The target is the acyl-CoA thioester hydrolase YbgC from Planctomycetota, or possibly one domain of it. The site considered here is a patch of β-strands with an adjoining loop, and the binder is a 116-residue nanobody.

Target sequence: MITKYEMHIRVRYQETDAQARVHHANYITYFEVVRTEMLRELGFSYREMEESGLFLVVAEAECKYKAPAVFDDLLCVSVETTRAKGVRIENRYEVRRDDEIIATGRTLLACVDKAGKPRPIPKRLCPPE

Starting nanobody: EVQLVESGGGLVQAGGSLGLSCSASGLDFRLNFLGWYRQAPGKQREFVARISVRGRTRYADTVKGRFTISRDNAKNTVYLQMNSLKPEDTAVYYCSSVEDGGREYWGQGTLVTVSS

Predicted starting complex, target first:
């Protein structure tokens, strides 16, 4: 089972602010992109999950900014699932430019039904003990 | 199938120069970031140089001013010119190719040995 994943993202001009640096909010988007791609690599279907009435929602998101990134930088964005048990998934993230750390982060996802009630995460998302 | 093949490694005296090249088959370099990394015995692989699709270069501090990365898209080849070599530059050198949103591909490596 995949619990770690990384991908490369080229910074686009629209992701930068007036000082030509990646706006702090875009790092949260990079985290979403990399975790979504990790789940695709697992063969996980969000569509099937949602059709069964289950949803993954972000309960917490944290980002620590270490260095700026600029237009046309090639960023390596990585994710690791550190806990996937019960109704919650915890992921940690790292954004690097080559060997330089640009940002680190964490998200806590919750599995809920349409009414927002916590539900157990699908077994395929739980790493074996 | 994608294959990246480095060449040009060998033994060189400290202060000398060596040119590395890396050619690809099954992959078109024109749209990719290209890079060189190295791994010394007992150490982790470390960044050396990168060249963007448009030709912008970046270098590790330890090689700035001594190494030059370049690309020839017509030959589907990336180069690393290494000057003023030091024993600390001894390593297996790997080329890499990366697409935006895509995978990173690696060569098999070429050994560079710098004797004092």

Every binding outcome here comes from scoring the interface of a predicted structure, so structures and outcomes alike are computed rather than measured. Residues are numbered sequentially along each chain, without an antibody numbering scheme. Each candidate is made from, and compared with, the baseline: the best design so far.

## Candidate 1: E104Q

E104Q is a probable impairment to binding. The mutation removes a negative charge from the nanobody's CDR3 while keeping the side chain's size. Neither this candidate nor the starting design has a reliable placement on the target, so contacts cannot explain the result. The starting design remains the baseline.

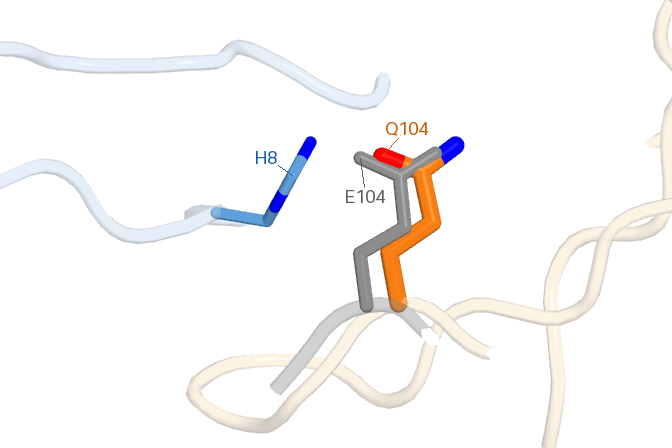
E104Q near target His8, with the old side chain in gray, the new one in orange and the target in blue. Dashes in these pictures mark polar contacts in a single prediction; some don't hold up in repeat predictions, and the text doesn't count them.

## Candidate 2: D28T+F33H

Against the baseline, the predicted outcome for D28T+F33H is a loss. CDR1 gives up an acid and trades a hydrophobic ring for a more polar one. The binding geometry is uncertain before and after, and neither mutation can be blamed alone. Both are dropped.

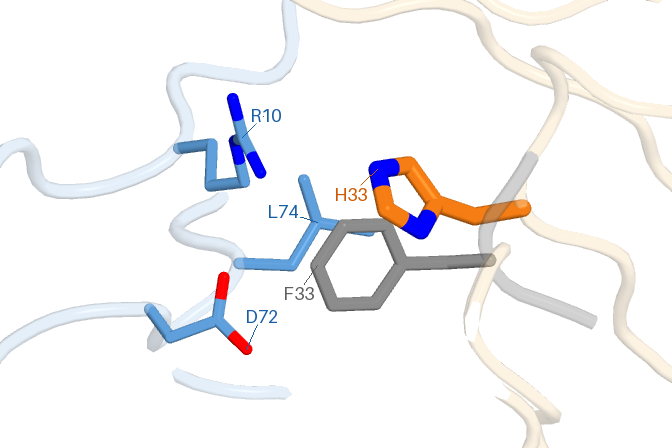
F33H with target Arg10, Asp72 and Leu74.

## Candidate 3: S52K+E104H

In the predictions, S52K+E104H appears to compromise binding. The pair adds a positive charge to CDR2 and removes a negative one from CDR3, but there is no trustworthy complex in which to trace either effect. The baseline stands.

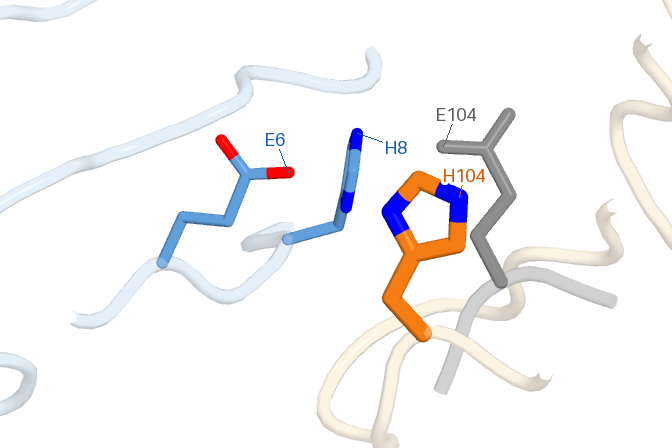
E104H with target Glu6 and His8.

## Candidate 4: R50V

If R50V were made, binding would probably be compromised. A long, positive CDR2 side chain becomes short and hydrophobic. With neither design settling on the target, the cause stays open, and the binder keeps Arg50.

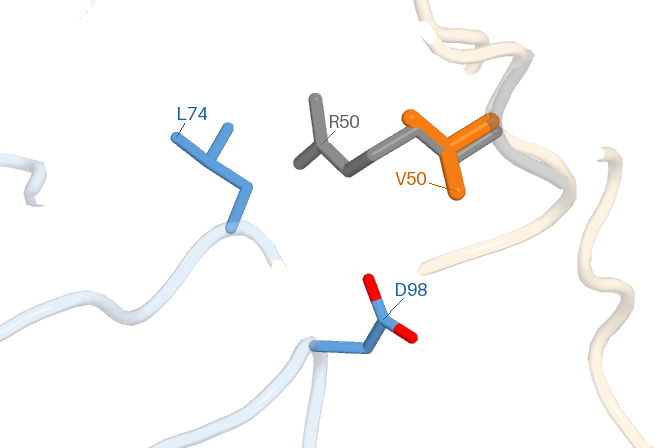
R50V with target Leu74 and Asp98.

## Candidate 5: V98T+G102A

Following V98T+G102A, the nanobody is predicted to bind more weakly. Within CDR3, threonine adds a hydroxyl and alanine restricts the backbone. Again there are no dependable contacts to interpret, and the pair is discarded.

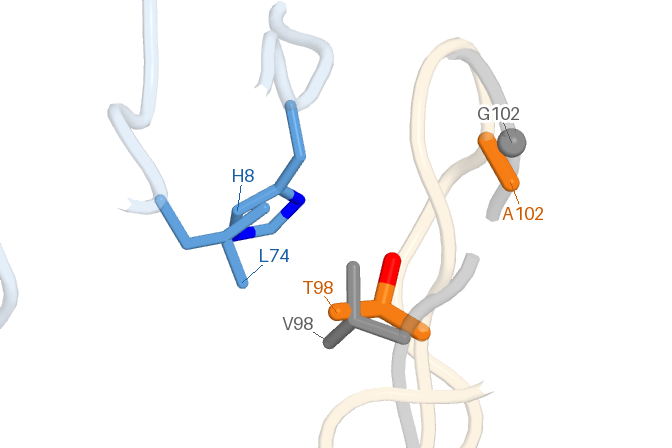
V98T+G102A with target His8 and Leu74.

## Candidate 6: V53D

V53D is a probable improvement. For the first time, the nanobody takes up a well-defined position on the target. Its new Asp53, in CDR2, forms a salt bridge with target Arg10, which valine cannot do. The acid also lies near the like-charged target Asp72, but the attraction seems to outweigh that repulsion. This candidate becomes the baseline.

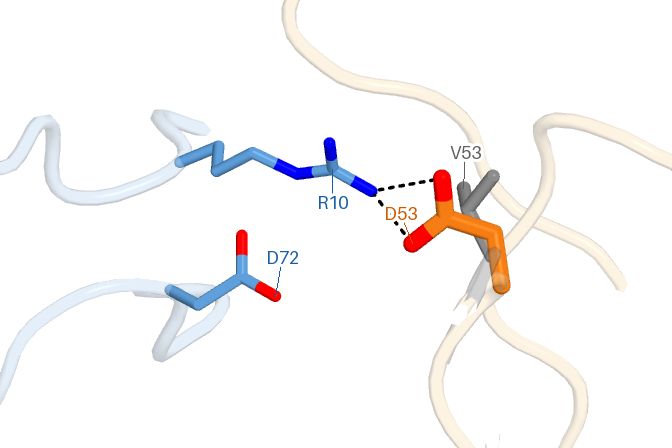
V53D with target Arg10 and Asp72.

## Candidate 7: D100E

The computed outcome for D100E, relative to the new baseline, is a wash. In CDR3, Asp100 rests against target Arg10 and hydrogen-bonds to its backbone. The longer glutamate keeps the packing, loses the hydrogen bond and reaches target Arg12 for a salt bridge. One polar contact plausibly pays for the other. Asp100 stays.

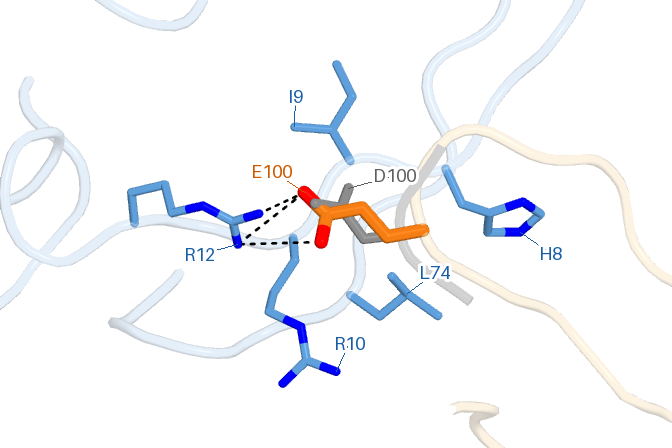
D100E with target His8, Ile9, Arg10, Arg12 and Leu74.

## Candidate 8: S52R+V98H

As modelled, S52R+V98H appears to compromise binding severely. In the baseline, binder Ser52 has no lasting contact, while binder Val98 packs against target His8. With both mutations, the complex is no longer reliably predicted. The larger side chains may crowd the interface, though their effects cannot be separated. Neither is kept.

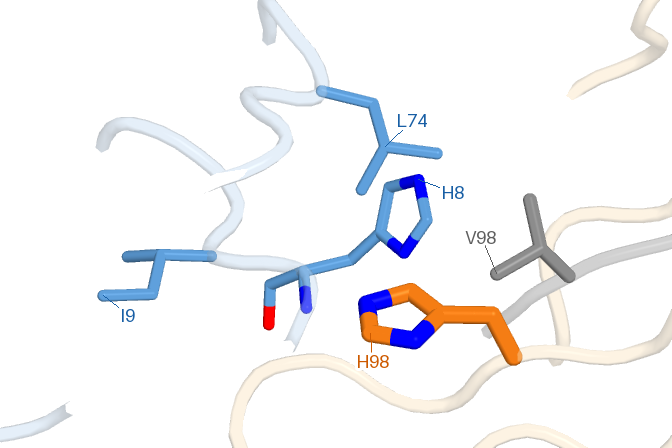
V98H with target His8, Ile9 and Leu74.

## Candidate 9: R54L

With R54L, binding would probably be about unchanged. Arg54 in CDR2 forms a salt bridge with target Asp72 but sits close to the positive target Arg10. Leucine gives up both attraction and repulsion, and lies against target Phe71 and Asp72. Elsewhere, binder Phe33 gains packing with target Asp72 and Asp73, and binder Ser52 gains a hydrogen bond to Asp72. These gains may simply offset the lost bridge. The baseline keeps Arg54.

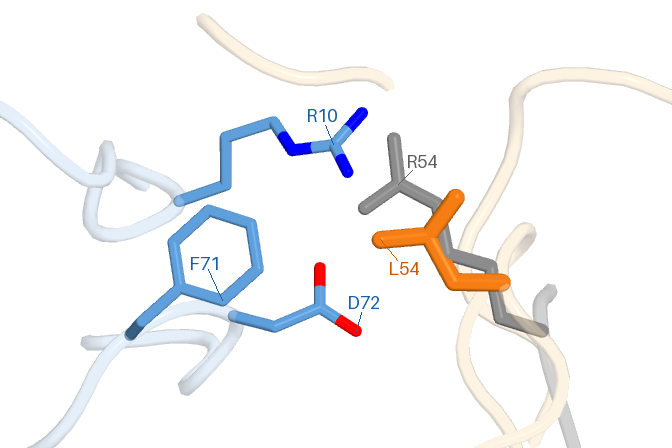
R54L with target Arg10, Phe71 and Asp72.

## Candidate 10: D53K

After D53K, the nanobody is expected to bind far more weakly. The acid that pairs with target Arg10 becomes a base, and the design loses its defined placement. Valine, aspartate and lysine together suggest that binder position 53 needs to complement Arg10, despite the nearby target Asp72. Asp53 is retained.

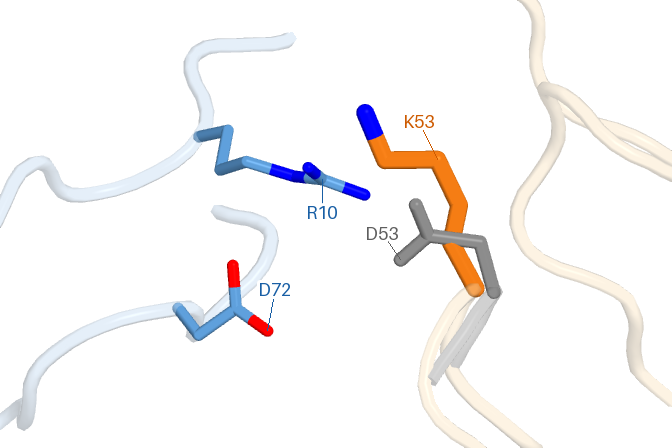
D53K laid onto the earlier design's pose, with target Arg10 and Asp72.

## Candidate 11: G102N

G102N is a probable wash. Gly102 in CDR3 has no consistent contact, whereas Asn102 makes a backbone-to-backbone hydrogen bond with target His8. The contacts do not explain why the added bond brings no predicted benefit. The baseline is unchanged.

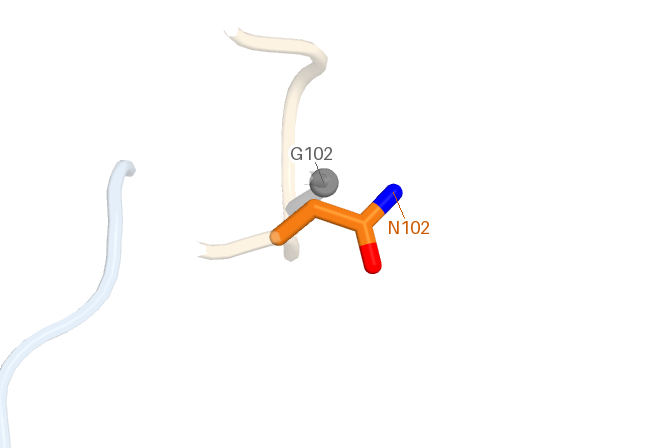
G102N, with no target residue close enough to be drawn.

## Candidate 12: R50L+E99Y

Compared with the baseline, R50L+E99Y gives a large predicted loss. Binder Arg50 forms a salt bridge with Asp98 in the target's loop, while binder Glu99 has no regular partner. The candidate cannot be placed with confidence. Losing the bridge is a reasonable explanation, although the tyrosine may also contribute. Both mutations are dropped.

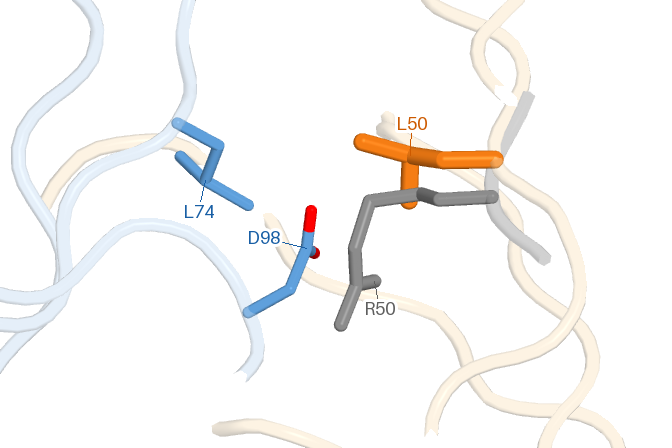
R50L with target Leu74 and Asp98.

## Candidate 13: R50L+D100Y

By computation, R50L+D100Y appears to weaken binding greatly. It removes both the arginine that pairs with target Asp98 and the aspartate that bonds to the backbone of target Arg10, and no reliable complex remains. Every replacement of binder Arg50 so far, including R50V alone, comes with a loss. That suggests the arginine matters, though its share here is unknown. The baseline holds.

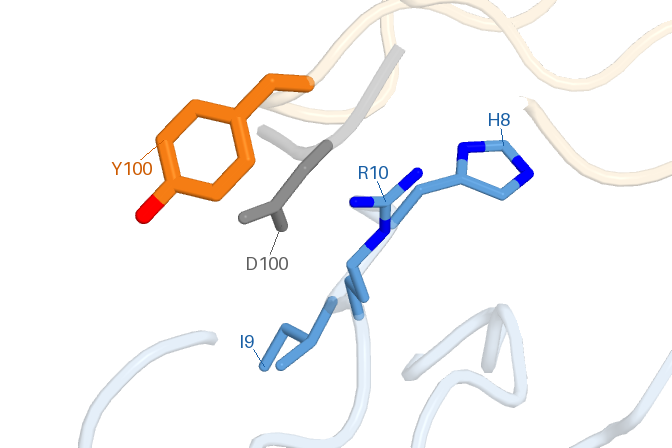
D100Y laid onto the earlier design's pose, with target His8, Ile9 and Arg10.

## Candidate 14: G101L

Making G101L would probably leave binding much as it is. Gly101 in CDR3 shares a main-chain hydrogen bond with target His8. Leucine preserves it and adds packing against target Met7, which suggests that the backbone matters more here than extra hydrophobic contact. Gly101 stays.

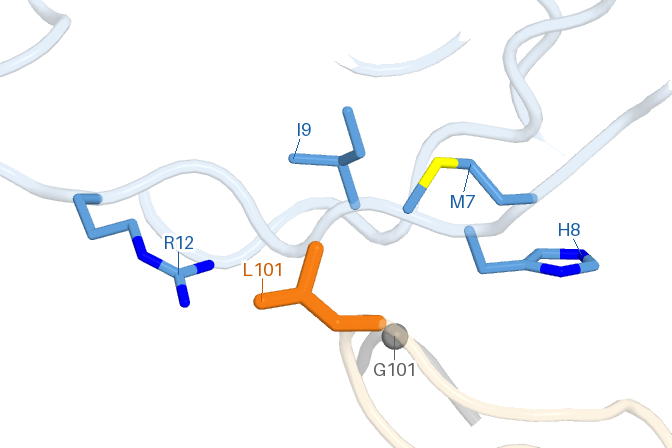
G101L with target Met7, His8, Ile9 and Arg12.

## Candidate 15: E99R

Following E99R, the nanobody is predicted to bind more strongly. Glu99 in CDR3 has no steady partner, and Arg99 only grazes target His8, so direct contacts explain little. The charge reversal might suit a site with several acids, or it might influence the loop's shape. E99R joins V53D in the baseline.

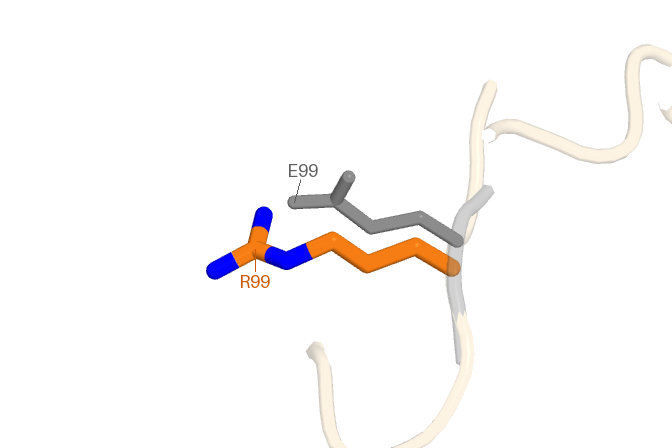
E99R, with no target residue near enough to be shown.

## Candidate 16: N32S+V98A

N32S+V98A is a probable improvement, and a large one. Position 32 in CDR1 makes no persistent contact before or after, and binder Ala98 packs against target His8 as valine does. The new contacts arise elsewhere. Binder Arg56 gains a salt bridge with target Asp72 and a hydrogen bond to its backbone, and the backbone of binder Gly102 bonds to His8.

Smaller side chains may let the nanobody seat more closely, but neither mutation is tested alone. Both enter the baseline.

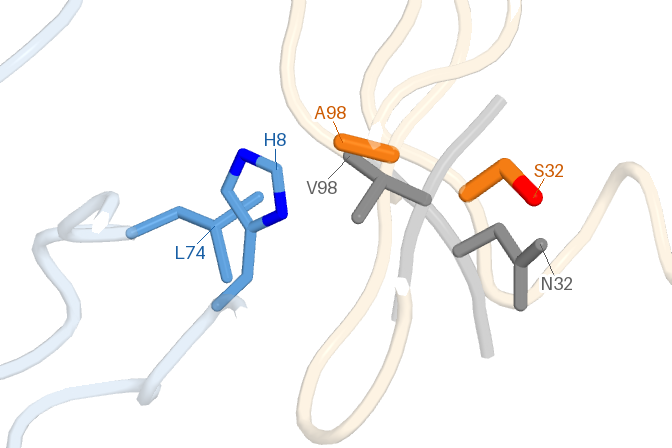
N32S+V98A with target His8 and Leu74.

## Candidate 17: G102S+E104T

The predicted outcome for G102S+E104T, set against this baseline, is a gain. Binder Ser102 keeps glycine's backbone hydrogen bonds with target His8. Where binder Glu104 leans on His8, Thr104 hydrogen-bonds to target Glu6 through both backbone and side chain. Meanwhile, hydrogen bonds are lost between the backbone of binder Phe47 and target Asp99, and between binder Arg56 and the backbone of target Asp72.

A short hydroxyl side chain plausibly suits Glu6. Simply removing the acid seems insufficient, since E104Q and the pair containing E104H both fare worse, albeit in the starting design. The credit cannot be divided, and both mutations are carried forward.

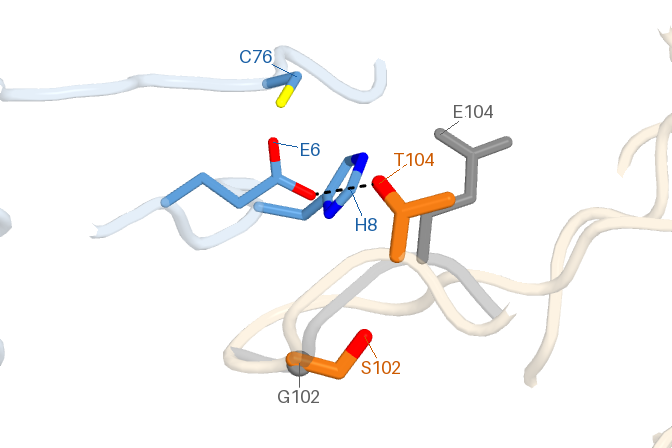
G102S+E104T with target Glu6, His8 and Cys76.

## Candidate 18: A98G+G101D

In the predictions, A98G+G101D appears to compromise binding sharply. In the baseline, binder Ala98 touches target His8 and binder Gly101 pairs with its backbone; the candidate has no dependable placement. Glycine removes the methyl group available for packing, while aspartate puts a charge beside the paired backbones. Either could be responsible, and neither is kept.

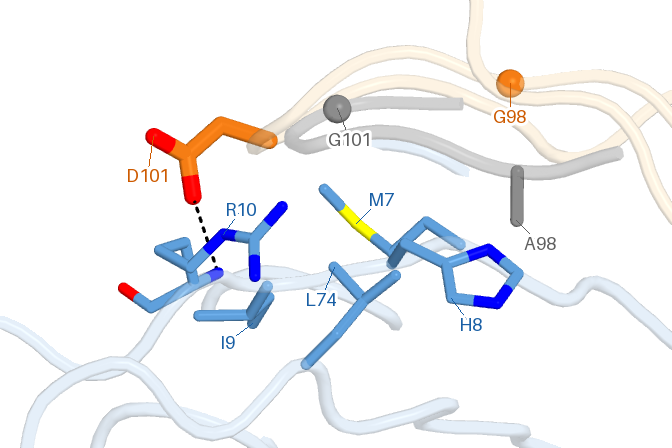
A98G+G101D with target Met7, His8, Ile9, Arg10 and Leu74.

## The resulting design

Candidate 17 is the best design overall. It carries N32S+V53D+V98A+E99R+G102S+E104T, has a confidently modelled interface and is predicted to bind far better than the start.

Final nanobody: EVQLVESGGGLVQAGGSLGLSCSASGLDFRLSFLGWYRQAPGKQREFVARISDRGRTRYADTVKGRFTISRDNAKNTVYLQMNSLKPEDTAVYYCSSARDGSRTYWGQGTLVTVSS

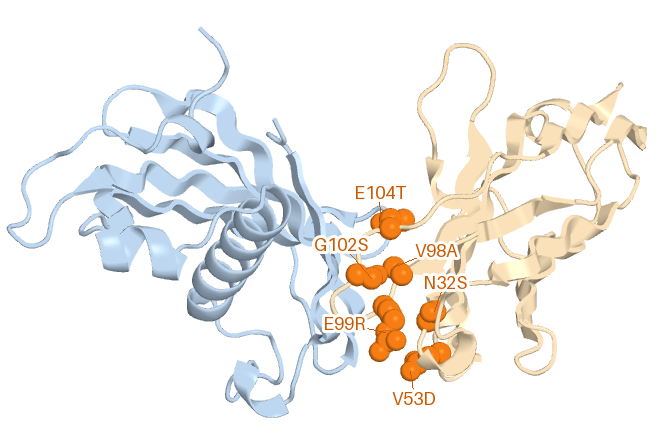
The whole final complex, with the target in pale blue, the binder in pale orange and the side chains that differ from the start as orange spheres.

## What this target wants from a binder

The predictions favor a CDR3 that runs along the target strand from Glu6 to Arg10. Binder Gly101 and Ser102 pair with the backbone of target His8, Asp100 bonds to the backbone of target Arg10, and Thr104 offers a hydroxyl to target Glu6. A small nonpolar residue seems to suit binder position 98, against His8. Arginine is favored over glutamate at binder position 99, and Ser32 accompanies a large gain, though neither makes substantial contact.

Around that strand, the predictions favor matched charges: an acid at binder position 53 for target Arg10, and arginines at binder positions 50 and 58 for target Asp98. Aromatic rings supply packing, with binder Phe33 against target Arg10 and Leu74, and the nanobody's framework Phe47 against target Asp98 and Asp99.

The predictions disfavor lysine at binder position 53 and hydrophobic replacements for Arg50. Threonine, histidine or glycine at binder position 98, tyrosine at 99 or 100 and aspartate at 101 also merit caution, although each is seen only in a pair. Added contacts alone do not ensure a computed gain, as leucine at binder position 54 or 101 and asparagine at 102 show.